# Designing a minibinder against a Pseudomonadota polyketide cyclase

The surface this binder covers on the polyketide cyclase is largely helical, with a mix of hydrophobic and polar side chains and a loop along one edge. No experiments stand behind this account: the structures and all changes in binding are computed.

Target sequence: MFQALHQHLSGEFTLPLDIDSAYPLFTPSGETLWVPDWQPQYFHPANGHTSAGMVFSTGHGGETTLWTLADYDPASYRYCYVRVTPGSRLVQVAVSCQALDAANTRVCVSYTLTGLSEAGNVAIRDFATGYHAMLAEWRSLILAWRDSTGQP

Starting binder, 93 residues: GMTRKQRRFLREAKKLIREIKRLVATGEDKQEEIEALIEKIEMAALKQGVGNAPKALSALNRKIRAAGAERIDQEKLMEVVDAFEKELIAVIQ

The predicted pose of the binder on its target:
């Protein structure tokens, strides 16, 4: 009998950005600014406007991943995405931002992952070993993007 | 004086604000279209590195979303957009 792996991973980093500059970076349109090879294909809304229940897809390494924005609360600076890579895994991605001061933001990122196959369980284990390195790379990519705009 | 990036951003933002005003003036429920235009201005501000613009845009977005929930009339909504435009120009200059 198949046994689904289920894991919860959490971490945080800080950005030298005010919260209203940091928060929009974690939308599909915002991630085009700093994530290499990020090319969302929007199903709803067709224009890709960030909205609760939006649906889009991304491709990577021959896999197609389907996403929805399941919880969108800009007043409290939160996002919760659900994404599925069919036949592999389902993932919940929660992002929240908290102002540390007028120029600095704490970003908290959590992943809840459920395997849908043995291959998906393997992918989750590999992802877990690299999780904090991934968050460090997110911070590095965002800082590189910020430097390219000339912002201090 | 304004930098080249600030001038480019302001030109694009004014074009998008005009479209927001046009949609408001129809008197029709164009909430999603207006929010999409606000997000376009926000992305432009981020791309051009216009520092205080994201705060003003976040405030506008909150007011527009609240207006949709409360059935604020057309005239009051136009006042919100006009005030935002003035604030945006002031923040940049």
């Amino acid at each position: 009998m198949f046994q689904a792996l289920h894991q919860h991973l959490s971490g945080e980093f800080t950005l030298p950005l005010d919260i209203d500059s940091a928060y929009p970076l974690f939308t599909p349109s915002g991630e085009t600014l700093w994530v290499p090879d990020w090319q969302p294909q929007y199903f709803h809304p067709a224009n890709g406007h960030t909205s609760a229940g939006m649906v889009f897809s991304t491709g990577h390494g021959g896999e197609t991943t389907l996403w929805t924005l399941a919880d969108y609360d800009p007043a409290s600076y939160r996002y919760c995405y659900v994404r599925v890579t069919p036949g592999s895994r389902l993932v919940q991605v929660a992002v929240s931002c908290q102002a540390l001061d007028a120029a600095n933001t704490r970003v908290c990122v959590s992943y809840t992952l459920t395997g849908l196959s043995e291959a998906g369980n393997v992918a989750i284990r590999d992802f877990a070993t690299g999780y904090h390195a991934m968050l460090a790379e997110w911070r590095s990519l965002i800082l590189a993007w910020r430097d390219s705009t000339g912002q201090p | 004086g304004m930098t080249r990036k600030q001038r480019r951003f302001l030109r694009e933002a004014k074009k998008l604000i005009r479209e927001i005003k046009r949609l408001v003036a129809t008197g029709e429920d164009k909430q999603e279209e207006i929010e999409a235009l606000i997000e376009k201005i926000e992305m432009a501000a981020l791309k051009q590195g216009v520092g205080n613009a994201p705060k003003a845009l976040s405030a506008l977005n909150r007011k527009i979303r609240a207006a949709g929930a409360e059935r604020i009339d057309q005239e009051k909504l136009m006042e919100v957009v006009d005030a935002f435009e003035k604030e945006l120009i002031a923040v940049i200059q």

The binder's helix 2 lies across the target's P24, S29, G30, L33 and W145 and reaches the loop carrying H49 and T50. Helix 3 faces the target's D20, S21 and P74. Every swap is in the binder, and each mutant is made from and compared with the best design so far, the incumbent.

## Helix 3 and the interface edges

P54S replaces a helix 3 proline that rests against the target's D20 and S21. The complex with this mutant is likely no different in strength from the incumbent's. Serine keeps both contacts and adds a hydrogen bond to S21, perhaps gaining little because its hydroxyl could bond to water instead. The starting design stays.

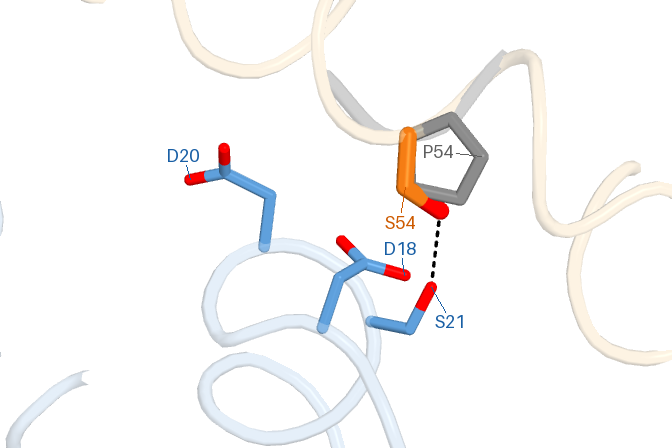
P54S beside the target's D18, D20 and S21, with the old side chain gray, the new one orange and target residues blue. Throughout, dashed lines are the polar contacts of just the one model drawn; the text goes by what most predictions agree on, which may be fewer bonds.

In K5E/E35P/K47L/K55L, the original K5 hydrogen-bonds to the backbone of target T149 and K47 leans on target L33, while E35 and K55 only graze target H49 and D20. Probably, these swaps leave the binder holding the target far less tightly. No reliable bound structure emerges. Proline inside helix 2 is a suspect, since it cannot donate a backbone hydrogen bond, but the blame cannot be divided.

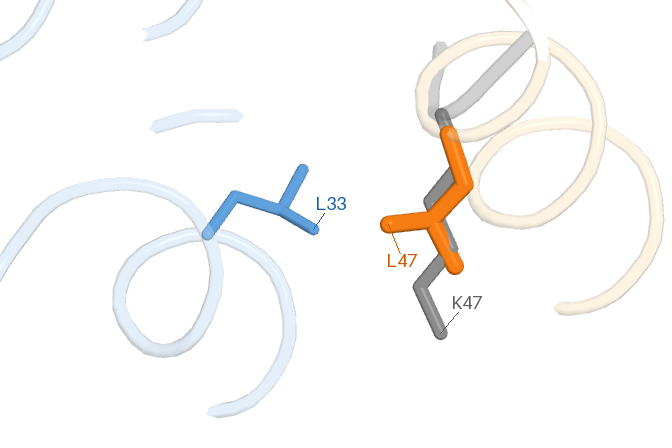
K47L next to the target's L33.

## Helix 2 across the central patch

E32F/E39F/P54S/K55R combines the serine swap with changes at E32 and K55, which skim target H49 and D20, and at E39, which hydrogen-bonds to target S29, H49 and T50, including the T50 backbone. With these swaps, predicted affinity falls sharply. The model cannot place the binder with confidence. Phenylalanine can make none of the glutamate's hydrogen bonds, so E39F is a plausible cause.

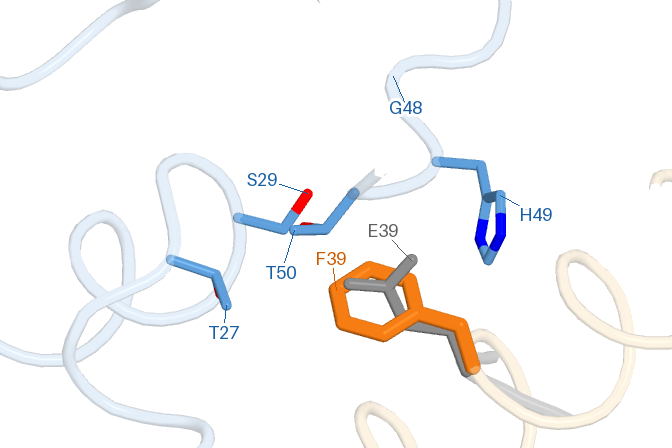
E39F among the target's T27, S29, H49 and T50.

K5E/E35Q/E39A/L46F alters the binder's bond to T149, its light touch on H49 and the E39 network, along with L46, which nestles among target S21, P24, L33 and W145. Where these swaps are made, computed affinity drops a long way. No convincing pose remains. Removing a carboxylate and enlarging a well-packed leucine could each be costly.

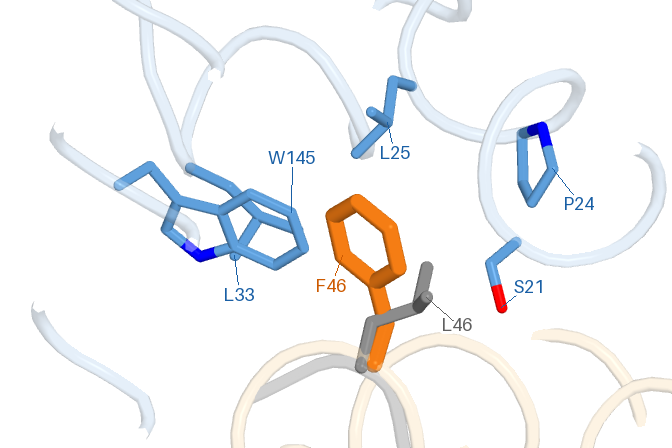
L46F laid onto the incumbent's pose, with the target's S21, P24, L25, L33 and W145.

L46F alone changes just the leucine in that largely hydrophobic patch. Applied to this binder, it is predicted to yield a much looser complex. The ring reaches the same target residues, but the binder's P54 loses touch with target S21. Phenylalanine may be too bulky or too flat to let the neighboring helix settle, so hydrophobicity alone seems insufficient.

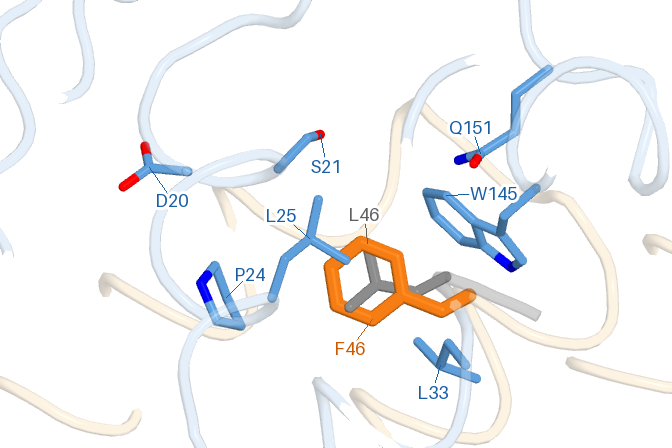
L46F surrounded by the target's S21, P24, L33, W145 and Q151.

L46E puts a carboxylate where leucine meets the target's S21, P24, L33 and W145. The resulting complex is likely far looser than the incumbent's. No dependable pose is found, presumably because a charge would have to shed water against mostly nonpolar neighbors. Together with L46F, this suggests that both shape and hydrophobicity matter here.

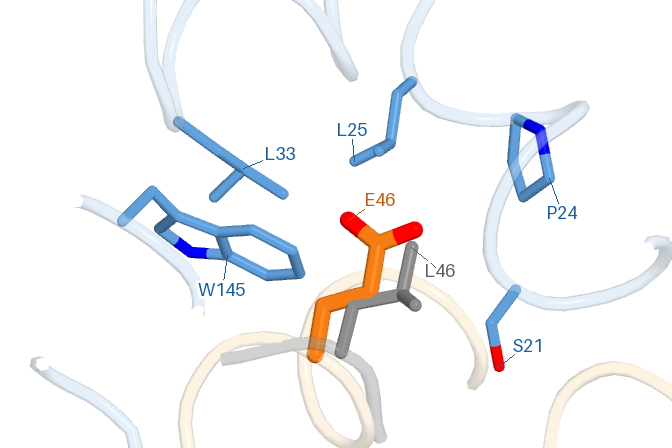
L46E superposed on the incumbent's pose, near the target's P24, L33 and W145.

A36N/E39T/L46Q/G49Q changes E39 and L46 again, plus A36, which sits against target H49, and the binder's loop residue G49, which brushes target T149 and Q151. Most likely, this mutant binds far less tightly. Its placement is uncertain. Threonine is probably too short for the E39 network and glutamine too polar for the leucine site, though neither is isolated.

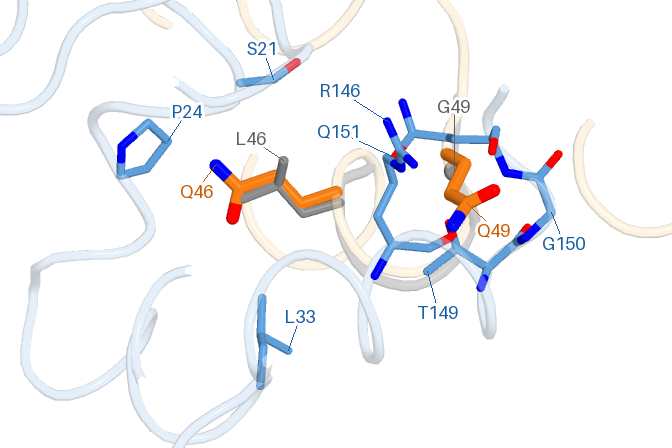
L46Q and G49Q laid onto the incumbent's pose, with the target's P24, L33, T149 and Q151.

## The rim near target D20, P24 and H49

K55R exchanges a helix 3 lysine that hardly reaches the target's D20. With this swap, modelled affinity stays about where it was. Arginine is just as marginal a contact, and keeping the charge at the rim apparently changes little. The starting design remains the incumbent.

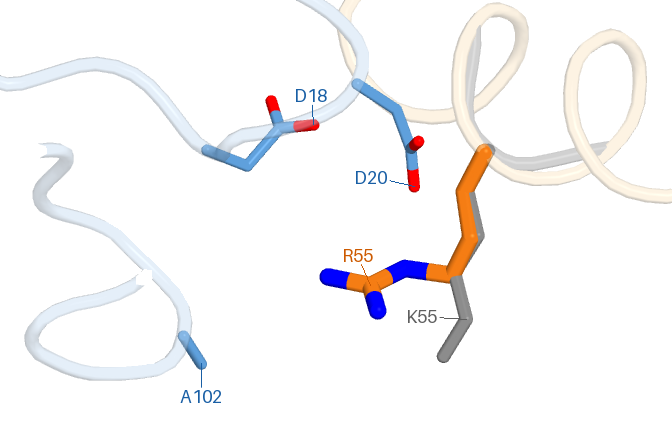
K55R near the target's D18, D20 and A102.

E35N/A36I/E42A/K55E covers the binder's E35 and A36 beside target H49, E42 on target P24, and K55 near target D20. Where these swaps are made, expected affinity slips badly. There is no trustworthy pose to inspect. K55E may repel D20, and β-branched isoleucine may crowd H49, but both ideas are guesses.

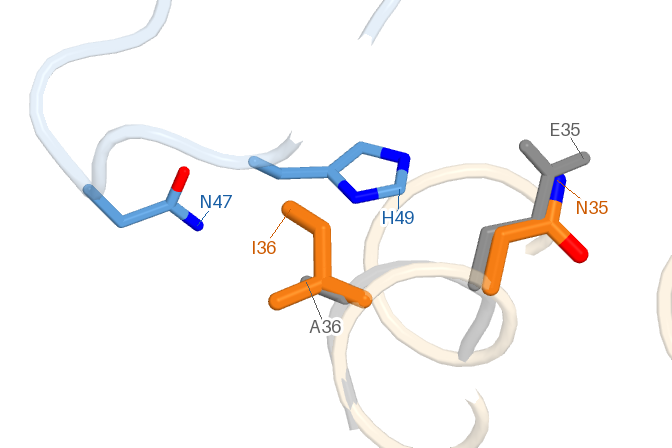
A36I and E35N overlaid on the incumbent's pose, beside the target's N47 and H49.

E42V replaces the helix 2 glutamate lying on the target's P24. This swap is predicted to yield a tighter binder, and the mutant becomes the incumbent. Valine keeps the same contact. An uncharged side chain plausibly suits the proline ring better, and it also removes a negative charge from the neighborhood of target D20.

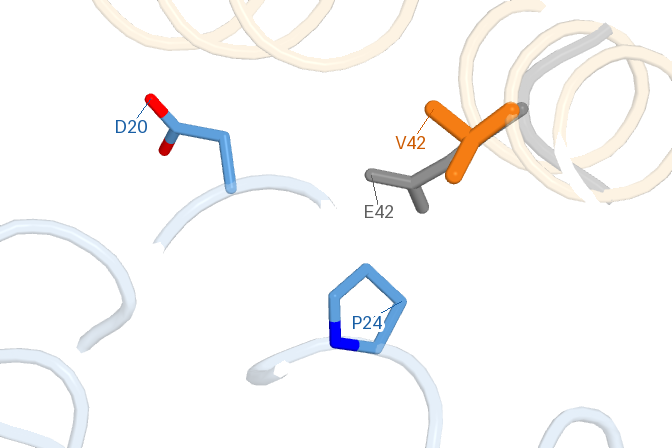
E42V with the target's D20 and P24.

## Contacts along helices 2 and 3

E32H/M43W/P54N/K55Y changes M43, which covers target S29 and G30, along with E32 at the edge of target H49, P54 on target D20 and S21, and K55 near D20. The complex is likely looser than with the E42V incumbent.

The binder adopts a different pose. W43 now meets target S21, L33, W145 and Q151, hydrogen-bonding to the last, while N54 and Y55 move to the region of the target's Y42 and N47. H32 has no lasting contact. Tryptophan may not fit where methionine lay, though the other swaps could also drive the shift.

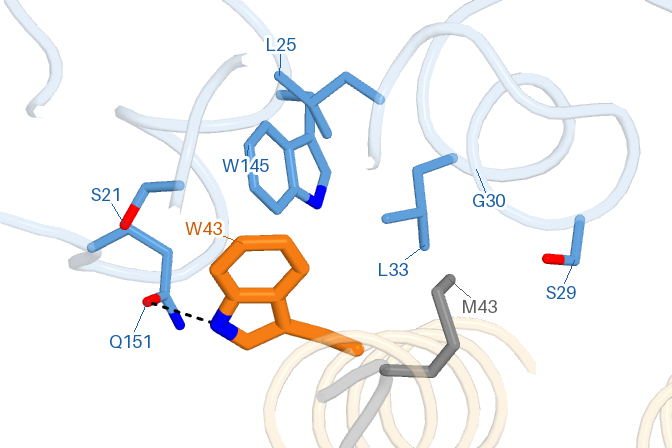
M43W with the target's S21, S29, G30, L33, W145 and Q151.

K5E/E35D/A36L/S58V alters the binder's hydrogen bonds from K5 to target T149 and from S58 to target D20, plus the pair beside target H49. Probably, it leaves the binder holding on about as tightly, so the incumbent stays.

Both hydrogen bonds disappear, although V58 still touches D20, L36 rests on H49 and D35 grazes it. Elsewhere, the binder's M43 gains target P24, while E39 loses its bond to S29, P54 leaves S21 and R65 leaves P74. These contacts may be dispensable, or gains may offset losses.

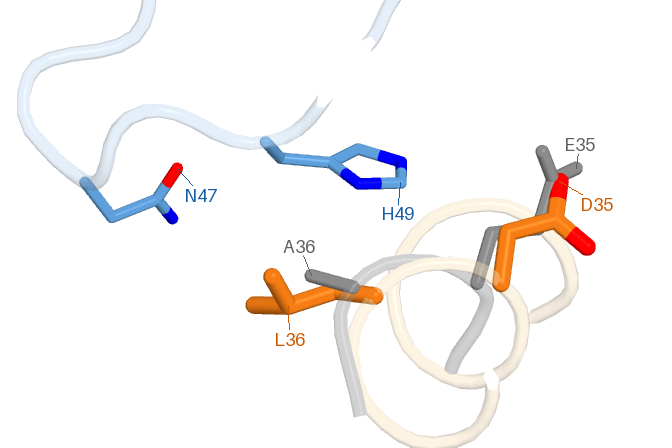
A36L and E35D beside the target's N47 and H49.

E39D/G49A/P54K/K55R shortens the glutamate bonded to target S29, H49 and T50, and changes the binder's G49 near T149 and Q151, P54 on D20 and S21, and K55 near D20. With these swaps, predicted affinity falls steeply. The binder finds no well-defined position. Aspartate keeps the charge but may lack the reach; G49A or P54K could also be responsible.

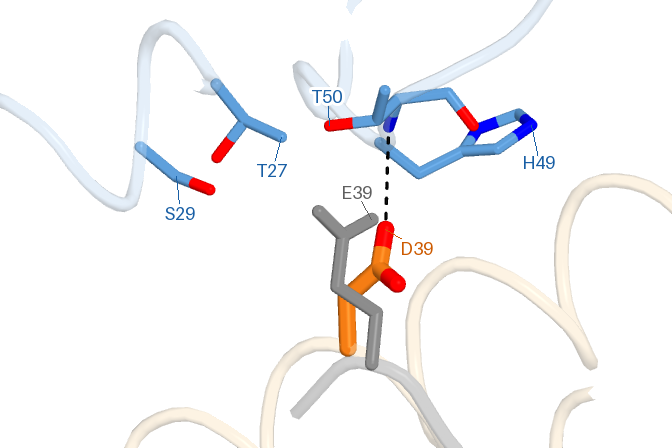
E39D facing the target's T27, S29, H49 and T50.

E35D/E39L/V42W/M43Q reworks the helix 2 face running from target H49 and T50 across S29 and G30 to P24. Where these swaps are made, computed affinity drops heavily. Again the model offers no credible pose. Leucine cannot supply the hydrogen bonds of E39, and a bulky W42 or polar Q43 may add to the damage.

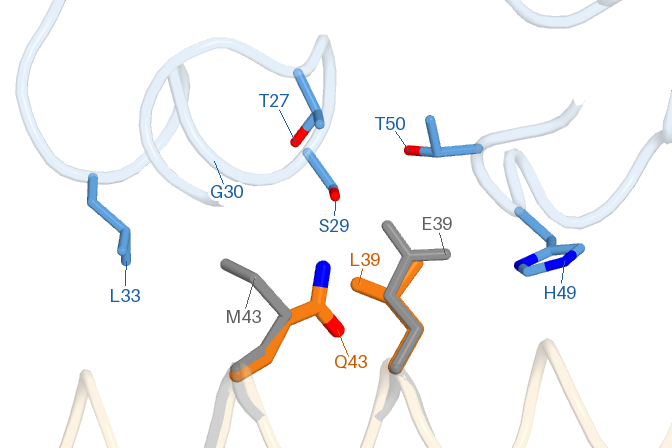
E39L and M43Q placed on the incumbent's pose, with the target's S29, G30, L33, H49 and T50.

## Helix 1 and the flank near target P74

T26S trims a helix 1 threonine that has no persistent contact with the target. It is predicted to yield a binder roughly equivalent to the incumbent, and is not kept. Serine makes no steady contact either, as one might expect of a mild change away from the interface.

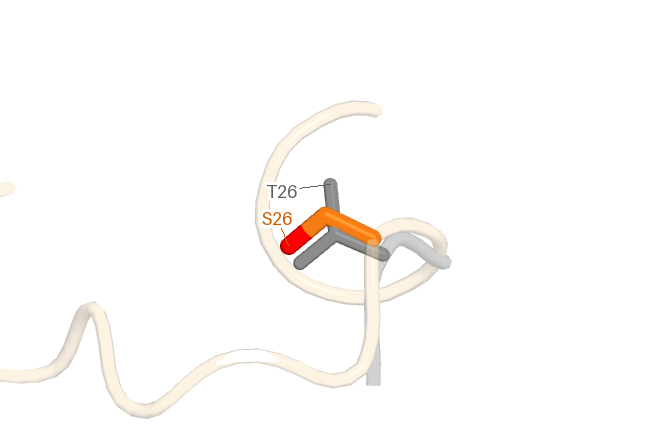
T26S, with no target residue close enough to draw.

N61D adds a charge at a helix 3 position that also lacks a steady target contact. The complex is likely tighter than the incumbent's, and E42V/N61D takes over. D61 only just reaches the target's P74, which hardly explains the gain. It might steady the binder's own R65, one helical turn away, but that is speculation.

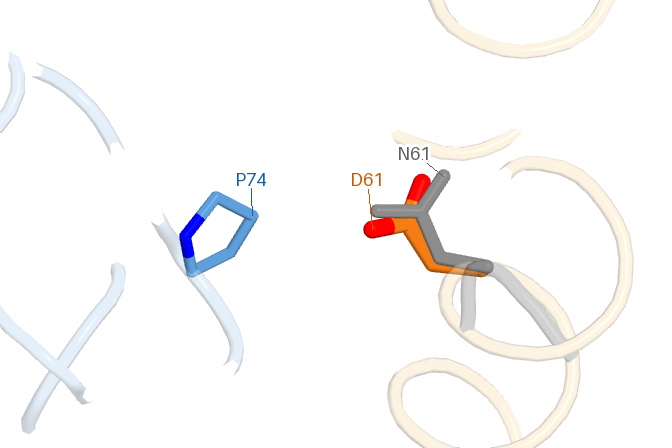
N61D near the target's P74.

## From the target's H49 loop to S21

E35N/E39Y/P54H/R62Y changes E35 beside target H49, the E39 network, P54 on target D20 and S21, and R62, which in this incumbent hydrogen-bonds to target Y77. In all likelihood, the mutant binds far less tightly. No pose can be trusted. Tyrosine is probably a poor substitute for the carboxylate at 39, although the other swaps may contribute.

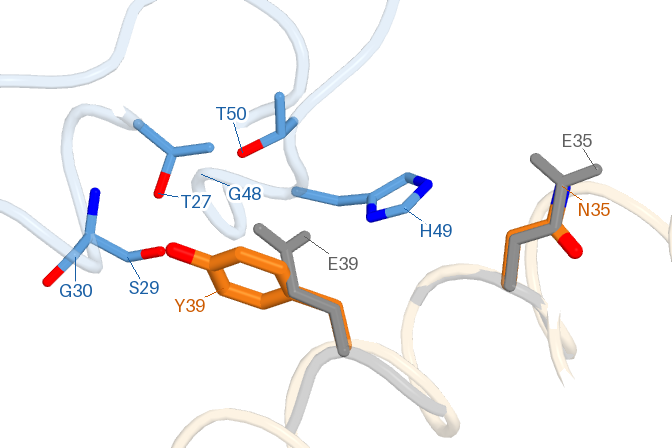
E39Y and E35N laid onto the incumbent's pose, with the target's S29, H49 and T50.

V42Q/K47R/P54S/Q74P changes the binder's V42 on target P24, K47 on L33, P54 on D20 and S21, and Q74 in helix 4, which has no regular target contact. With these swaps, predicted affinity rises, and the mutant becomes the incumbent.

Q42 and R47 keep their predecessors' contacts, and the binder's P74 stays clear of the target. S54 retains its packing and hydrogen-bonds to target S21, as does the backbone of binder G51. That pairing may help, but P54S alone made little difference earlier, and no single swap can take the credit. Glutamine, like valine, leaves position 42 uncharged.

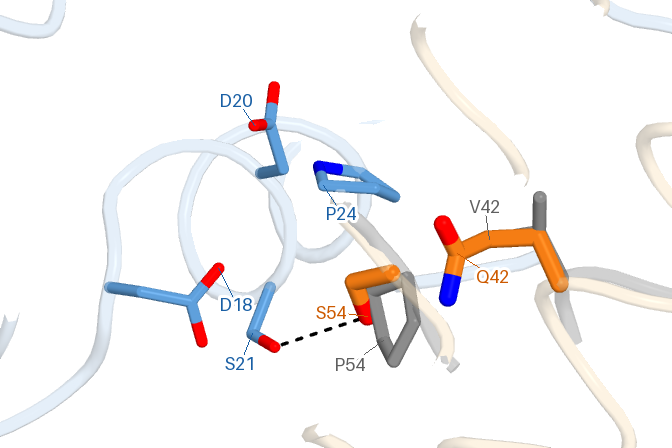
P54S and V42Q with the target's D18, D20, S21 and P24.

## The interface as a whole

That mutant is the best overall. It carries E42Q/K47R/P54S/N61D/Q74P relative to the start and is predicted to bind far more tightly, with a confidently modelled interface.

Final sequence: GMTRKQRRFLREAKKLIREIKRLVATGEDKQEEIEALIEKIQMAALRQGVGNASKALSALDRKIRAAGAERIDPEKLMEVVDAFEKELIAVIQ

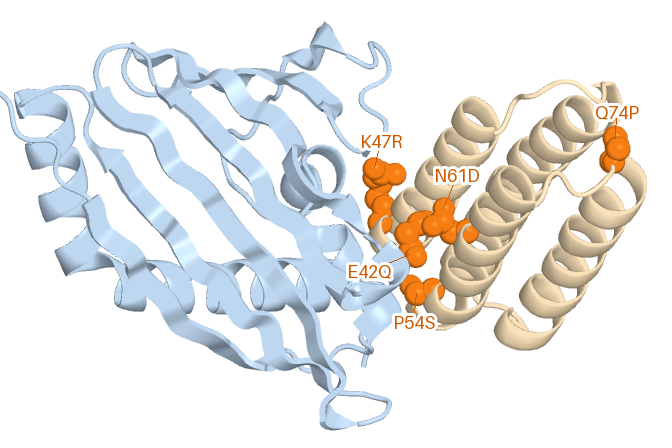
The final complex, with the target pale blue, the binder pale orange and side chains that differ from the start as orange spheres.

The predictions favor leucine at binder position 46, against the target's S21, L33 and W145; both an aromatic ring and a charge are expected to cost a great deal. They also favor glutamate at 39, bonded to target S29, H49 and T50. Every mutant replacing it fares far worse, although each carries other swaps. Methionine at 43, over target S29 and G30, is worth keeping on similar but thinner evidence.

Around that core, the predictions favor an uncharged valine or glutamine at binder 42 on target P24, and aspartate at 61 for reasons that remain unclear. Serine at 54 offers a hydrogen bond to target S21, and arginine at 47 lies on L33, but their benefit is seen only in combination. Binder positions 5, 55 and 58 appear more forgiving. Avoid giving up the carboxylate at 39 or the leucine at 46, and be wary of large aromatics or proline along the contact face of helix 2.